Engineer: The target is an archaeal DUF86 domain-containing protein: MPVDPALVRARISDVRLSVNELRRLTSRPFSELDVDQRYSMRYNLIALVESLVSLCTHLCMEAYGKTPTSYREAIKCVAERLTLSCVKDLQALVGFRNLLIHRYWTVDDERVYREILDDFKCVEEFLYAVEEAFTR

The starting binder is a nanobody, numbered sequentially rather than by an antibody scheme: QVQLVESGGGMVQPGGSLRLSCAASGFTVGSHRMSWVRRAPGKGPEWVSVIYSGSDFTSYADSVEGRFTISRDNAKNTLYLQMNSLKPEDTALYYCARIGYFDYEEEIYWGQGTQVTVSS

Modelled complex:
Amino acid sequence: MPVDPALVRARISDVRLSVNELRRLTSRPFSELDVDQRYSMRYNLIALVESLVSLCTHLCMEAYGKTPTSYREAIKCVAERLTLSCVKDLQALVGFRNLLIHRYWTVDDERVYREILDDFKCVEEFLYAVEEAFTR
Amino acid sequence: QVQLVESGGGMVQPGGSLRLSCAASGFTVGSHRMSWVRRAPGKGPEWVSVIYSGSDFTSYADSVEGRFTISRDNAKNTLYLQMNSLKPEDTALYYCARIGYFDYEEEIYWGQGTQVTVSS
């Protein structure tokens, strides 16, 4: 069975939802965010990476015939075949997600805020490239 | 048949500007992802700028962001790169590239390149 367009569209939508929420949360200065909004930043970053990896896993398996064994491998598998200049930036999101999961108390909310601002451009490029390649 | 012909290169002093053009034939420039790629002396290729199909979303390498602007004119079937505030490190052979997909694999067509030399 080749690529499932409905699954691809759903995962793209999930990633965009998280990106849009993160943009709204970072449209204000960090000092104006309350604690619930700060938790929402962490949640949406993790959700973004989960949706991205789910999409990459599907594409890697169904379009390219490979079974990734890690989040980073799933992303690399797809992003390199789409000739994205920012593969390292996508993989860095996985690293930061892992940091949030495993080192929760050592990462402060201002660092989370700054990472979101620095890393979004590549996610947008990835989504456009996936649409070009898989959703016609 | 797909053809890409770059032009507009030349010699320019640091701080100057150039506009590169890529005349396309055999396809419509708006229907594919288009990119500018440069190869500096002794270095590998660097993807300088990209414009995605259907949305005009653009992206740039960190080294040129804020100075270069990619655009296209569908009526003239031409891709452009406006290069401002040029530096000696921008000296390179600049290629136009069309990125497409065949059976989920990338298919890239290249032009012959146009030379940009930035020196005093």
């Amino acid at each position: 069975m080749p690529v499932d367009p409905a699954l691809v569209r759903a995962r793209i939508s999930d990633v965009r939802l998280s990106v849009n929420e993160l943009r709204r949360l970072t449209s204000r200065p960090f000092s104006e965010l309350d604690v619930d909004q700060r938790y929402s930043m962490r949640y949406n970053l993790i959700a973004l990476v989960e949706s991205l990896v789910s999409l990459c896993t599907h594409l890697c398996m169904e379009a390219y015939g490979k079974t990734p064994t890690s989040y980073r491998e799933a992303i690399k598998c797809v992003a390199e075949r789409l000739t994205l200049s920012c593969v390292k930036d996508l993989q860095a999101l996985v690293g930061f997600r892992n940091l949030l999961i495993h080192r929760y108390w050592t990462v402060d909310d201002e660092r989370v805020y700054r990472e979101i601002l620095d890393d979004f451009k590549c996610v947008e490029e990835f989504l456009y490239a996936v649409e070009e390649a898989f959703t016609r | 048949q797909v053809q890409l012909v770059e032009s507009g290169g030349g010699m320019v002093q640091p701080g100057g500007s150039l506009r590169l053009s890529c005349a396309a034939s055999g396809f419509t420039v708006g229907s594919h992802r288009m990119s500018w790629v440069r190869r500096a002396p002794g270095k590998g290729p660097e993807w300088v700028s990209v414009i995605y199909s259907g949305s005009d979303f653009t992206s740039y390498a960190d080294s040129v962001e804020g100075r270069f602007t990619i655009s296209r004119d569908n009526a003239k079937n031409t891709l452009y790169l406006q290069m401002n505030s040029l530096k000696p490190e921008d000296t390179a052979l600049y290629y136009c590239a069309r990125i497409g997909y065949f059976d989920y694999e990338e298919e890239i067509y290249w032009g012959q390149g146009t030379q940009v030399t930035v020196s005093s």

Where does it sit?

Analyst: Every effect here rests on structure prediction, so poses and outcomes alike are computed, not measured. The binder's CDR2 lies along the target helix bearing Glu125, Tyr128 and Glu132. Its Arg33, in CDR1, links target Leu82 and Glu132, while CDR3 reaches target Val3, Tyr64, Thr83 and Phe134.

Engineer: Tell me plainly whether G54Y helps or harms binding.

Analyst: It harms predicted binding badly. Gly54 in CDR2 has no steady target contact, yet the variant cannot be placed reliably. The loop may need glycine's backbone freedom.

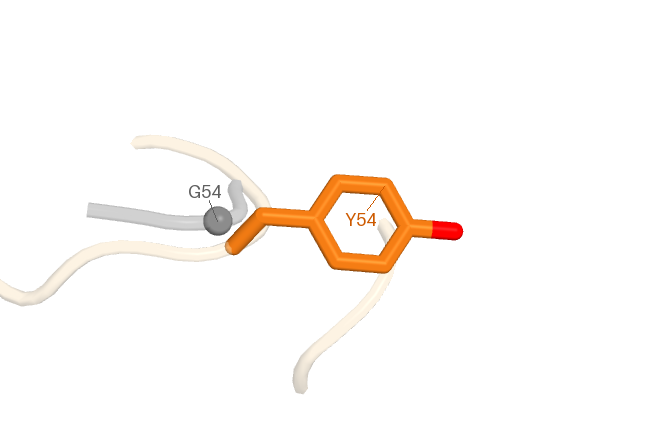
G54Y laid onto the earlier pose, with old side chains gray, new ones orange and target residues blue, though none is near enough to appear here. Only one of the repeated predictions is pictured each time, with dashes for its possible hydrogen bonds; the text goes by what most predictions agree on, which may be fewer bonds.

Engineer: Is E106Y deleterious to binding?

Analyst: No, it is predicted to be advantageous, and becomes the current lead. In CDR3, Glu106 hydrogen-bonds to target Thr83, whereas tyrosine rests against it. Binder Arg33 gains a hydrogen bond to Thr83 and binder Tyr104 packs against target Tyr64, although binder Trp47 and Ser59 lose some packing. An uncharged side chain may suit this spot better.

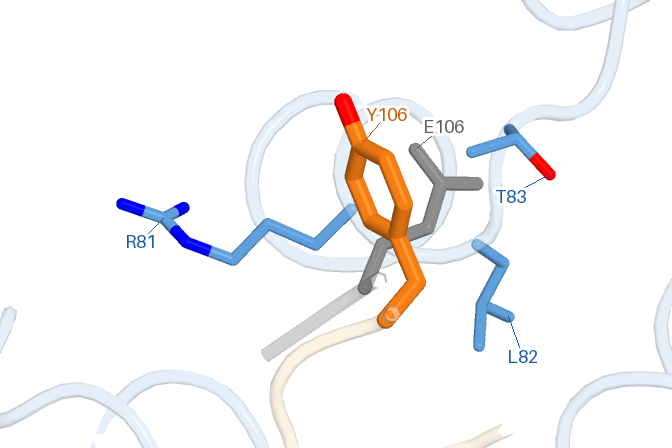
E106Y beside target Arg81, Leu82 and Thr83.

Engineer: What's the binding outcome of Y52H?

Analyst: A large predicted reduction. Tyr52 in CDR2 hydrogen-bonds to target Glu125 and lies against Glu125, Tyr128, Ala129 and Glu132. Histidine leaves the pose uncertain, perhaps because its smaller ring cannot span that stretch of helix.

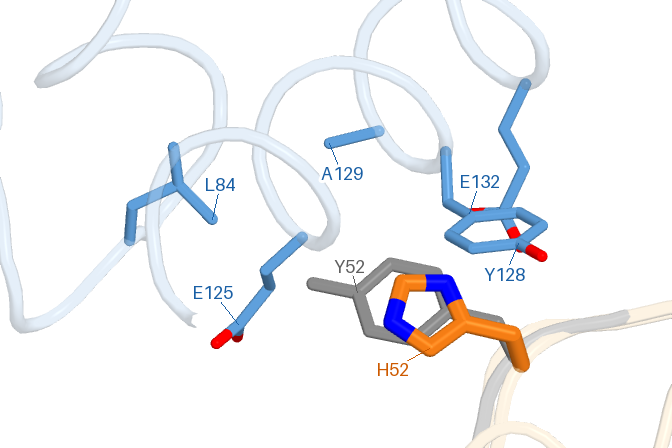
Y52H laid onto the earlier pose, near target Glu125, Tyr128, Ala129 and Glu132.

Engineer: Does the E107I variant weaken or strengthen the association?

Analyst: It weakens the modelled association sharply, leaving no dependable pose. Glu107 in CDR3 makes no consistent contact with the target, so the contacts don't explain this.

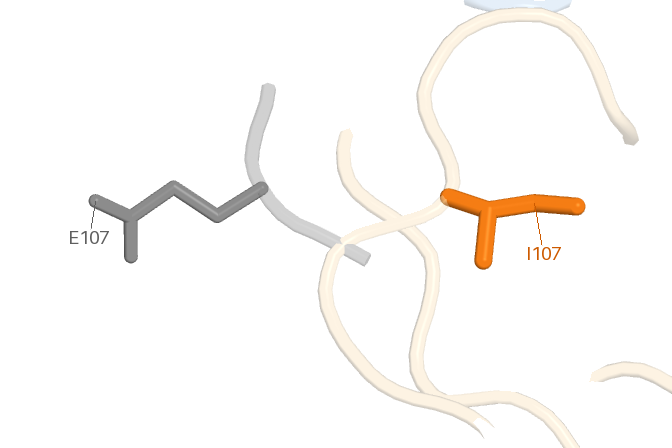
E107I laid onto the earlier pose, with no target residue close enough to draw.

Engineer: Does R33V help or harm?

Analyst: It is predicted to harm binding severely. Arg33 forms a salt bridge with target Glu132 and hydrogen-bonds to target Thr83 and the Leu82 backbone. Valine has neither the reach, the charge nor the side-chain donors for that, which probably explains why no convincing complex emerges.

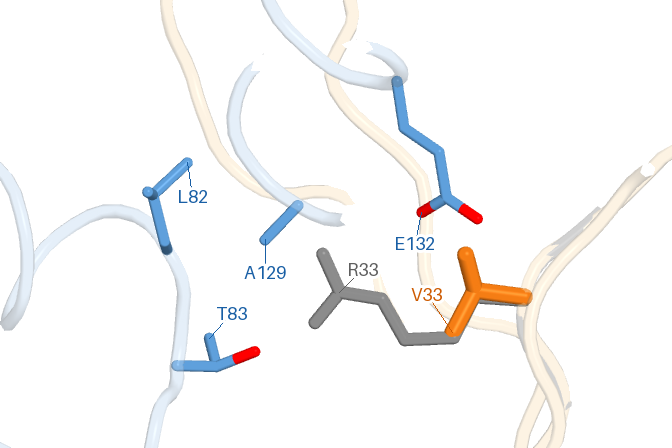
R33V laid onto the earlier pose, near target Leu82, Thr83, Ala129 and Glu132.

Engineer: Is S53N deleterious?

Analyst: Yes, strongly so in the prediction. Ser53 in CDR2 hydrogen-bonds to target Glu132 through both backbone and side chain. With asparagine, the binder's placement becomes unreliable. The amide can also form hydrogen bonds, but may be too bulky for so close an approach.

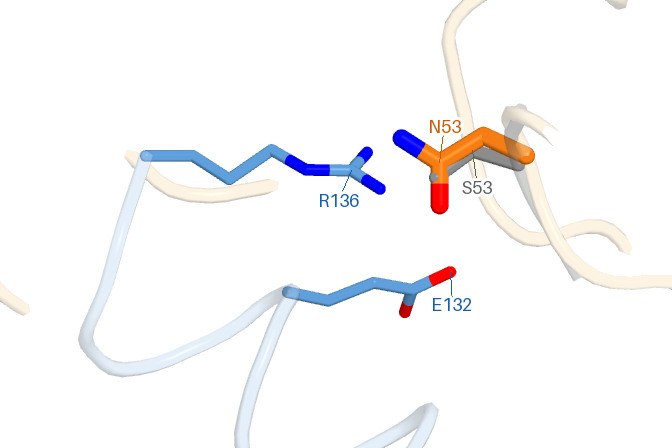
S53N laid onto the earlier pose, near target Glu132 and Arg136.

Engineer: What does Y52R do to binding?

Analyst: It brings a steep computed reduction, with no trustworthy pose. Arginine might seem a match for the target's acidic Glu125 and Glu132, but its charge apparently cannot replace the fit of tyrosine's ring and hydroxyl.

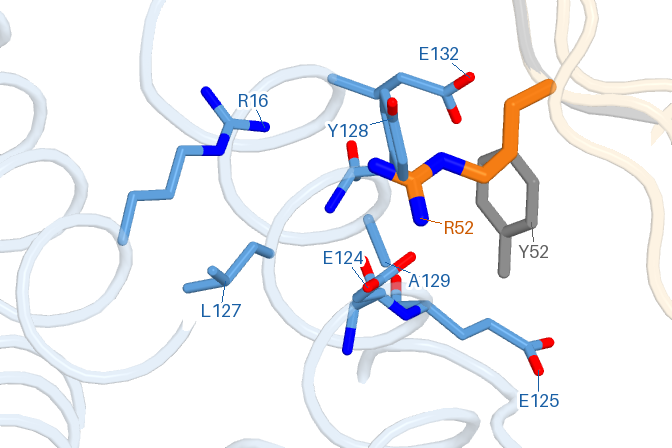
Y52R laid onto the earlier pose, with target residues including Glu124, Glu125, Tyr128 and Glu132.

Engineer: Does E105Q weaken or strengthen the association?

Analyst: It is expected to weaken it greatly. Glu105 in CDR3 only grazes target Tyr64 and Arg81, yet the variant has no clear docking position. Glutamine keeps the shape and drops the charge, so attraction to Arg81 may matter more than that light contact suggests.

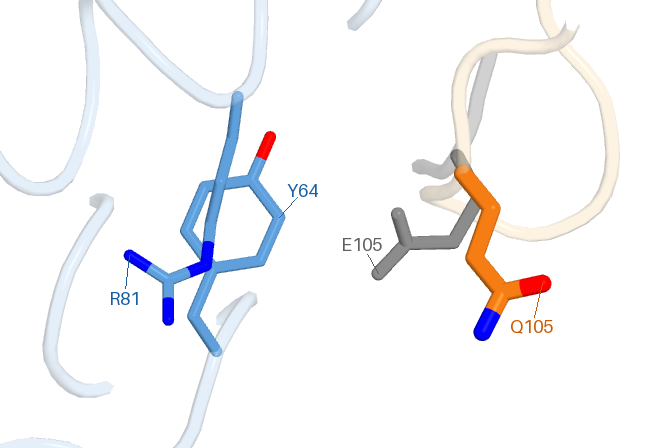
E105Q beside target Tyr64 and Arg81.

Engineer: Tell me plainly whether Y52F helps or harms.

Analyst: It harms predicted binding heavily, and the pose becomes doubtful. Phenylalanine keeps the ring and lacks only the hydroxyl, which suggests that the hydrogen bond to target Glu125 is important.

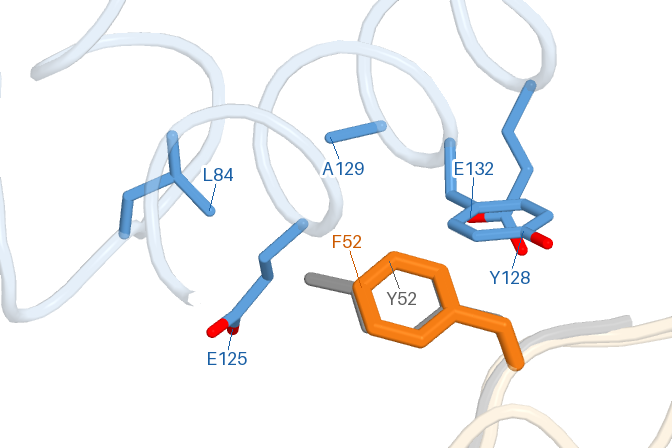
Y52F laid onto the earlier pose, near target Glu125, Tyr128, Ala129 and Glu132.

Engineer: Is E105V deleterious to binding?

Analyst: Yes, the predicted loss is large. Valine puts a short hydrophobic branch where glutamate brushes target Tyr64 and Arg81, and no reliable complex results. Like glutamine, it removes the negative charge, a plausible common cause.

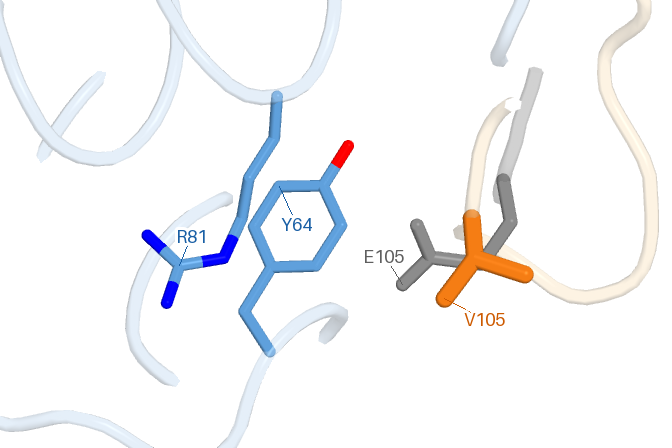
E105V beside target Tyr64 and Arg81.

Engineer: What's the binding outcome of Y52M?

Analyst: A major predicted reduction, with the binder's position unresolved. Methionine offers neither a flat ring to lay against target Tyr128 nor a hydroxyl for Glu125. Together with histidine, arginine and phenylalanine, it suggests that this position needs both.

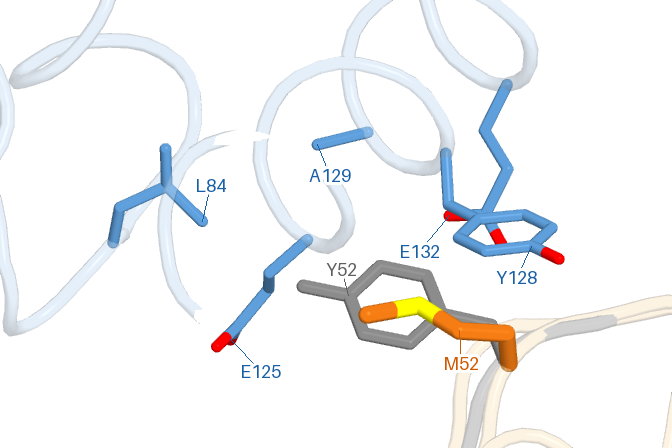
Y52M laid onto the earlier pose, near target Glu125, Tyr128, Ala129 and Glu132.

Engineer: Does the Y106P variant weaken or strengthen the association?

Analyst: It strengthens the modelled association and becomes the current lead. Tyr106 lies against target Thr83, while proline meets Arg81 instead. Binder Trp47 regains its packing with Thr83, binder Ser59 regains its packing with Glu125, and Arg33's hydrogen bond to Thr83 moves to the backbone. Proline is also uncharged, and may hold CDR3 in a useful shape.

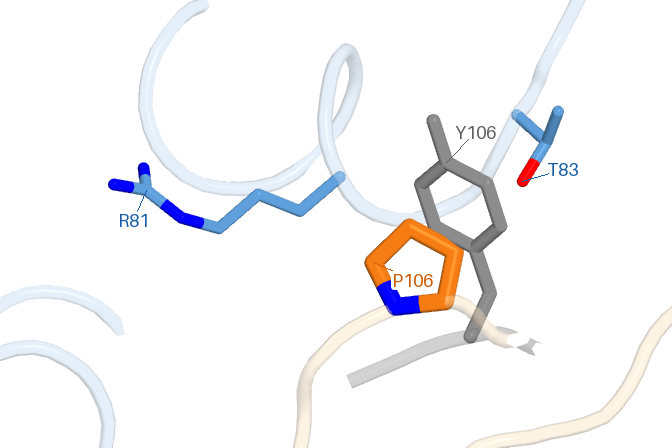
Y106P beside target Arg81 and Thr83.

Engineer: Does F57W help or harm?

Analyst: It is computed to harm binding greatly. Phe57 in CDR2 nestles against target Lys121, Glu124, Glu125 and Tyr128. Tryptophan yields no credible pose, possibly because its double ring is too large for that space.

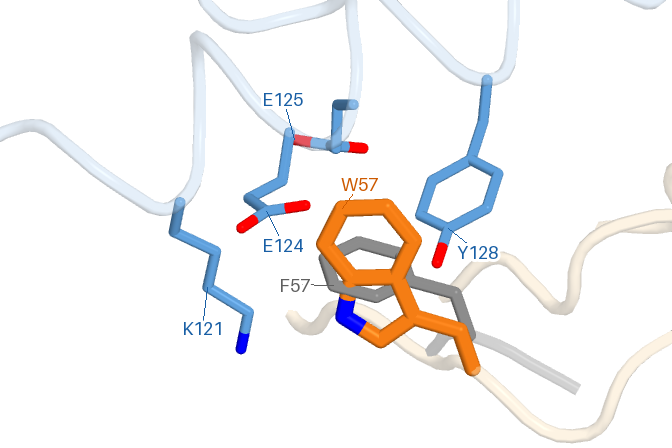
F57W laid onto the earlier pose, near target Lys121, Glu124, Glu125 and Tyr128.

Engineer: Is D103N deleterious?

Analyst: No, it is predicted to be about neutral. Neither aspartate nor asparagine at this CDR3 position keeps a contact with the target, so the charge seems dispensable. The current lead retains Asp103.

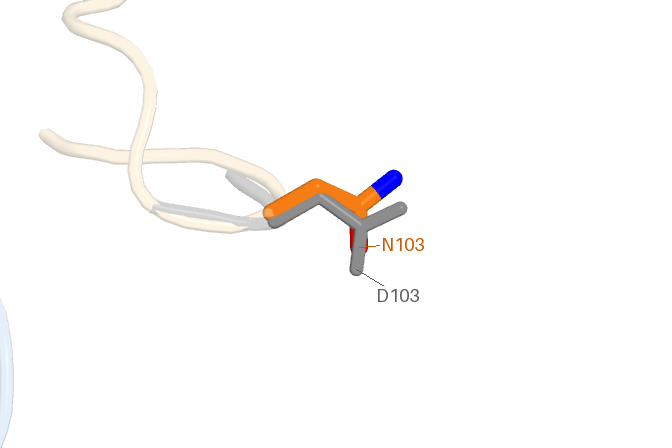
D103N, with no target residue close enough to draw.

Engineer: What's the binding outcome of G30Y?

Analyst: A predicted improvement, making this variant the current lead. Neither glycine nor tyrosine at this CDR1 position steadily touches the target. Elsewhere, binder Ile99 gains packing against target Thr83, and binder Tyr52 loses it with Ala129. The effect looks indirect, and the contacts don't establish its cause.

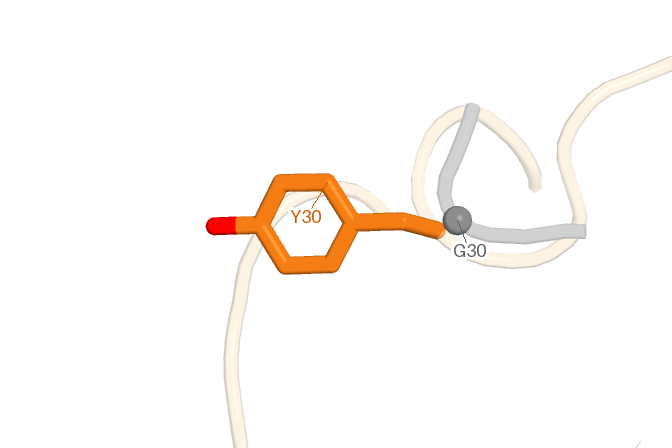
G30Y, with no target residue close enough to draw.

Engineer: Does I108T weaken or strengthen the association?

Analyst: It weakens the predicted association markedly. Ile108 in CDR3 just brushes target Thr83, and threonine has no lasting contact. Binder Ser53 and Tyr101 lose hydrogen bonds to target Arg136 and the Leu82 backbone respectively, and binder Ser59 loses packing with Glu125. Renewed contacts from binder Tyr52 to Ala129 and binder Glu65 to Lys121 don't compensate. Isoleucine's hydrophobic bulk may support the loop.

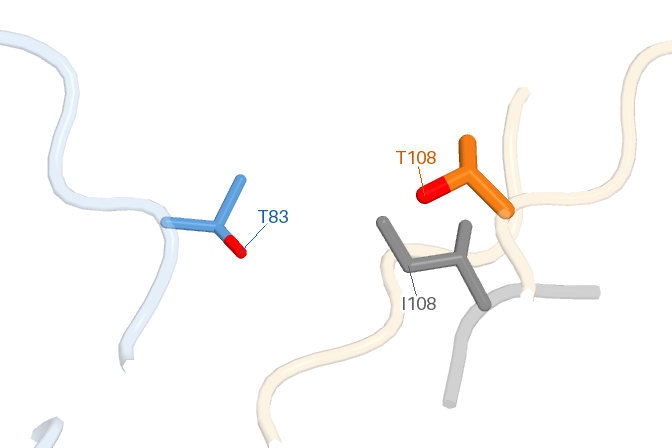
I108T beside target Thr83.

Engineer: Which design comes out best overall?

Analyst: The one carrying G30Y/E106P, with proline reached by way of tyrosine. It has a confidently modelled interface and is predicted to bind far better than the start: QVQLVESGGGMVQPGGSLRLSCAASGFTVYSHRMSWVRRAPGKGPEWVSVIYSGSDFTSYADSVEGRFTISRDNAKNTLYLQMNSLKPEDTALYYCARIGYFDYEPEIYWGQGTQVTVSS

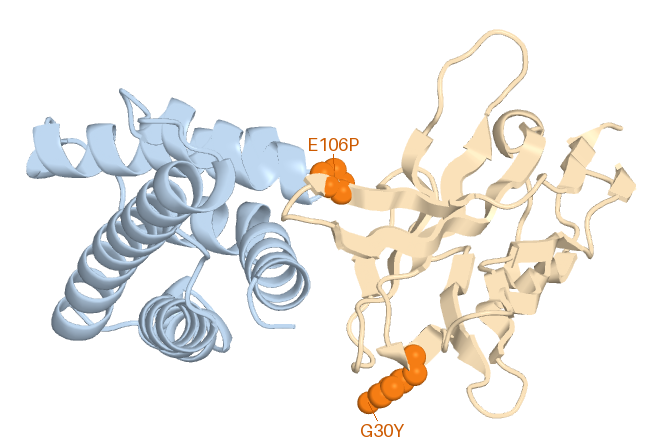
The final complex, with the target pale blue, the binder pale orange and the G30Y/E106P side chains as orange spheres.

Engineer: So what does this target want from a binder?

Analyst: Along the target's acidic helix, the predictions favor a close fit from CDR2: tyrosine at 52 with its hydroxyl on Glu125, a small serine at 53 for Glu132 and Arg136, and phenylalanine rather than tryptophan at 57. They also favor arginine at binder position 33, tying target Glu132 to the backbone of Leu82 and Thr83.

In CDR3, they favor glutamate at 105, which forms a salt bridge with target Arg81 in the final model, and an uncharged residue at 106, with proline the best tried. The binder's aromatic Tyr101 covers target Leu82 and Ala133, and its Tyr104 covers Val3, Tyr64 and Phe134, though no variant tests either.

Away from the main contacts, they prefer the binder with Tyr30, Gly54, Glu107 and Ile108. Avoid replacing Tyr52, shortening Arg33, enlarging Ser53 or Phe57, neutralizing Glu105, or assuming that a residue with little target contact is free to change.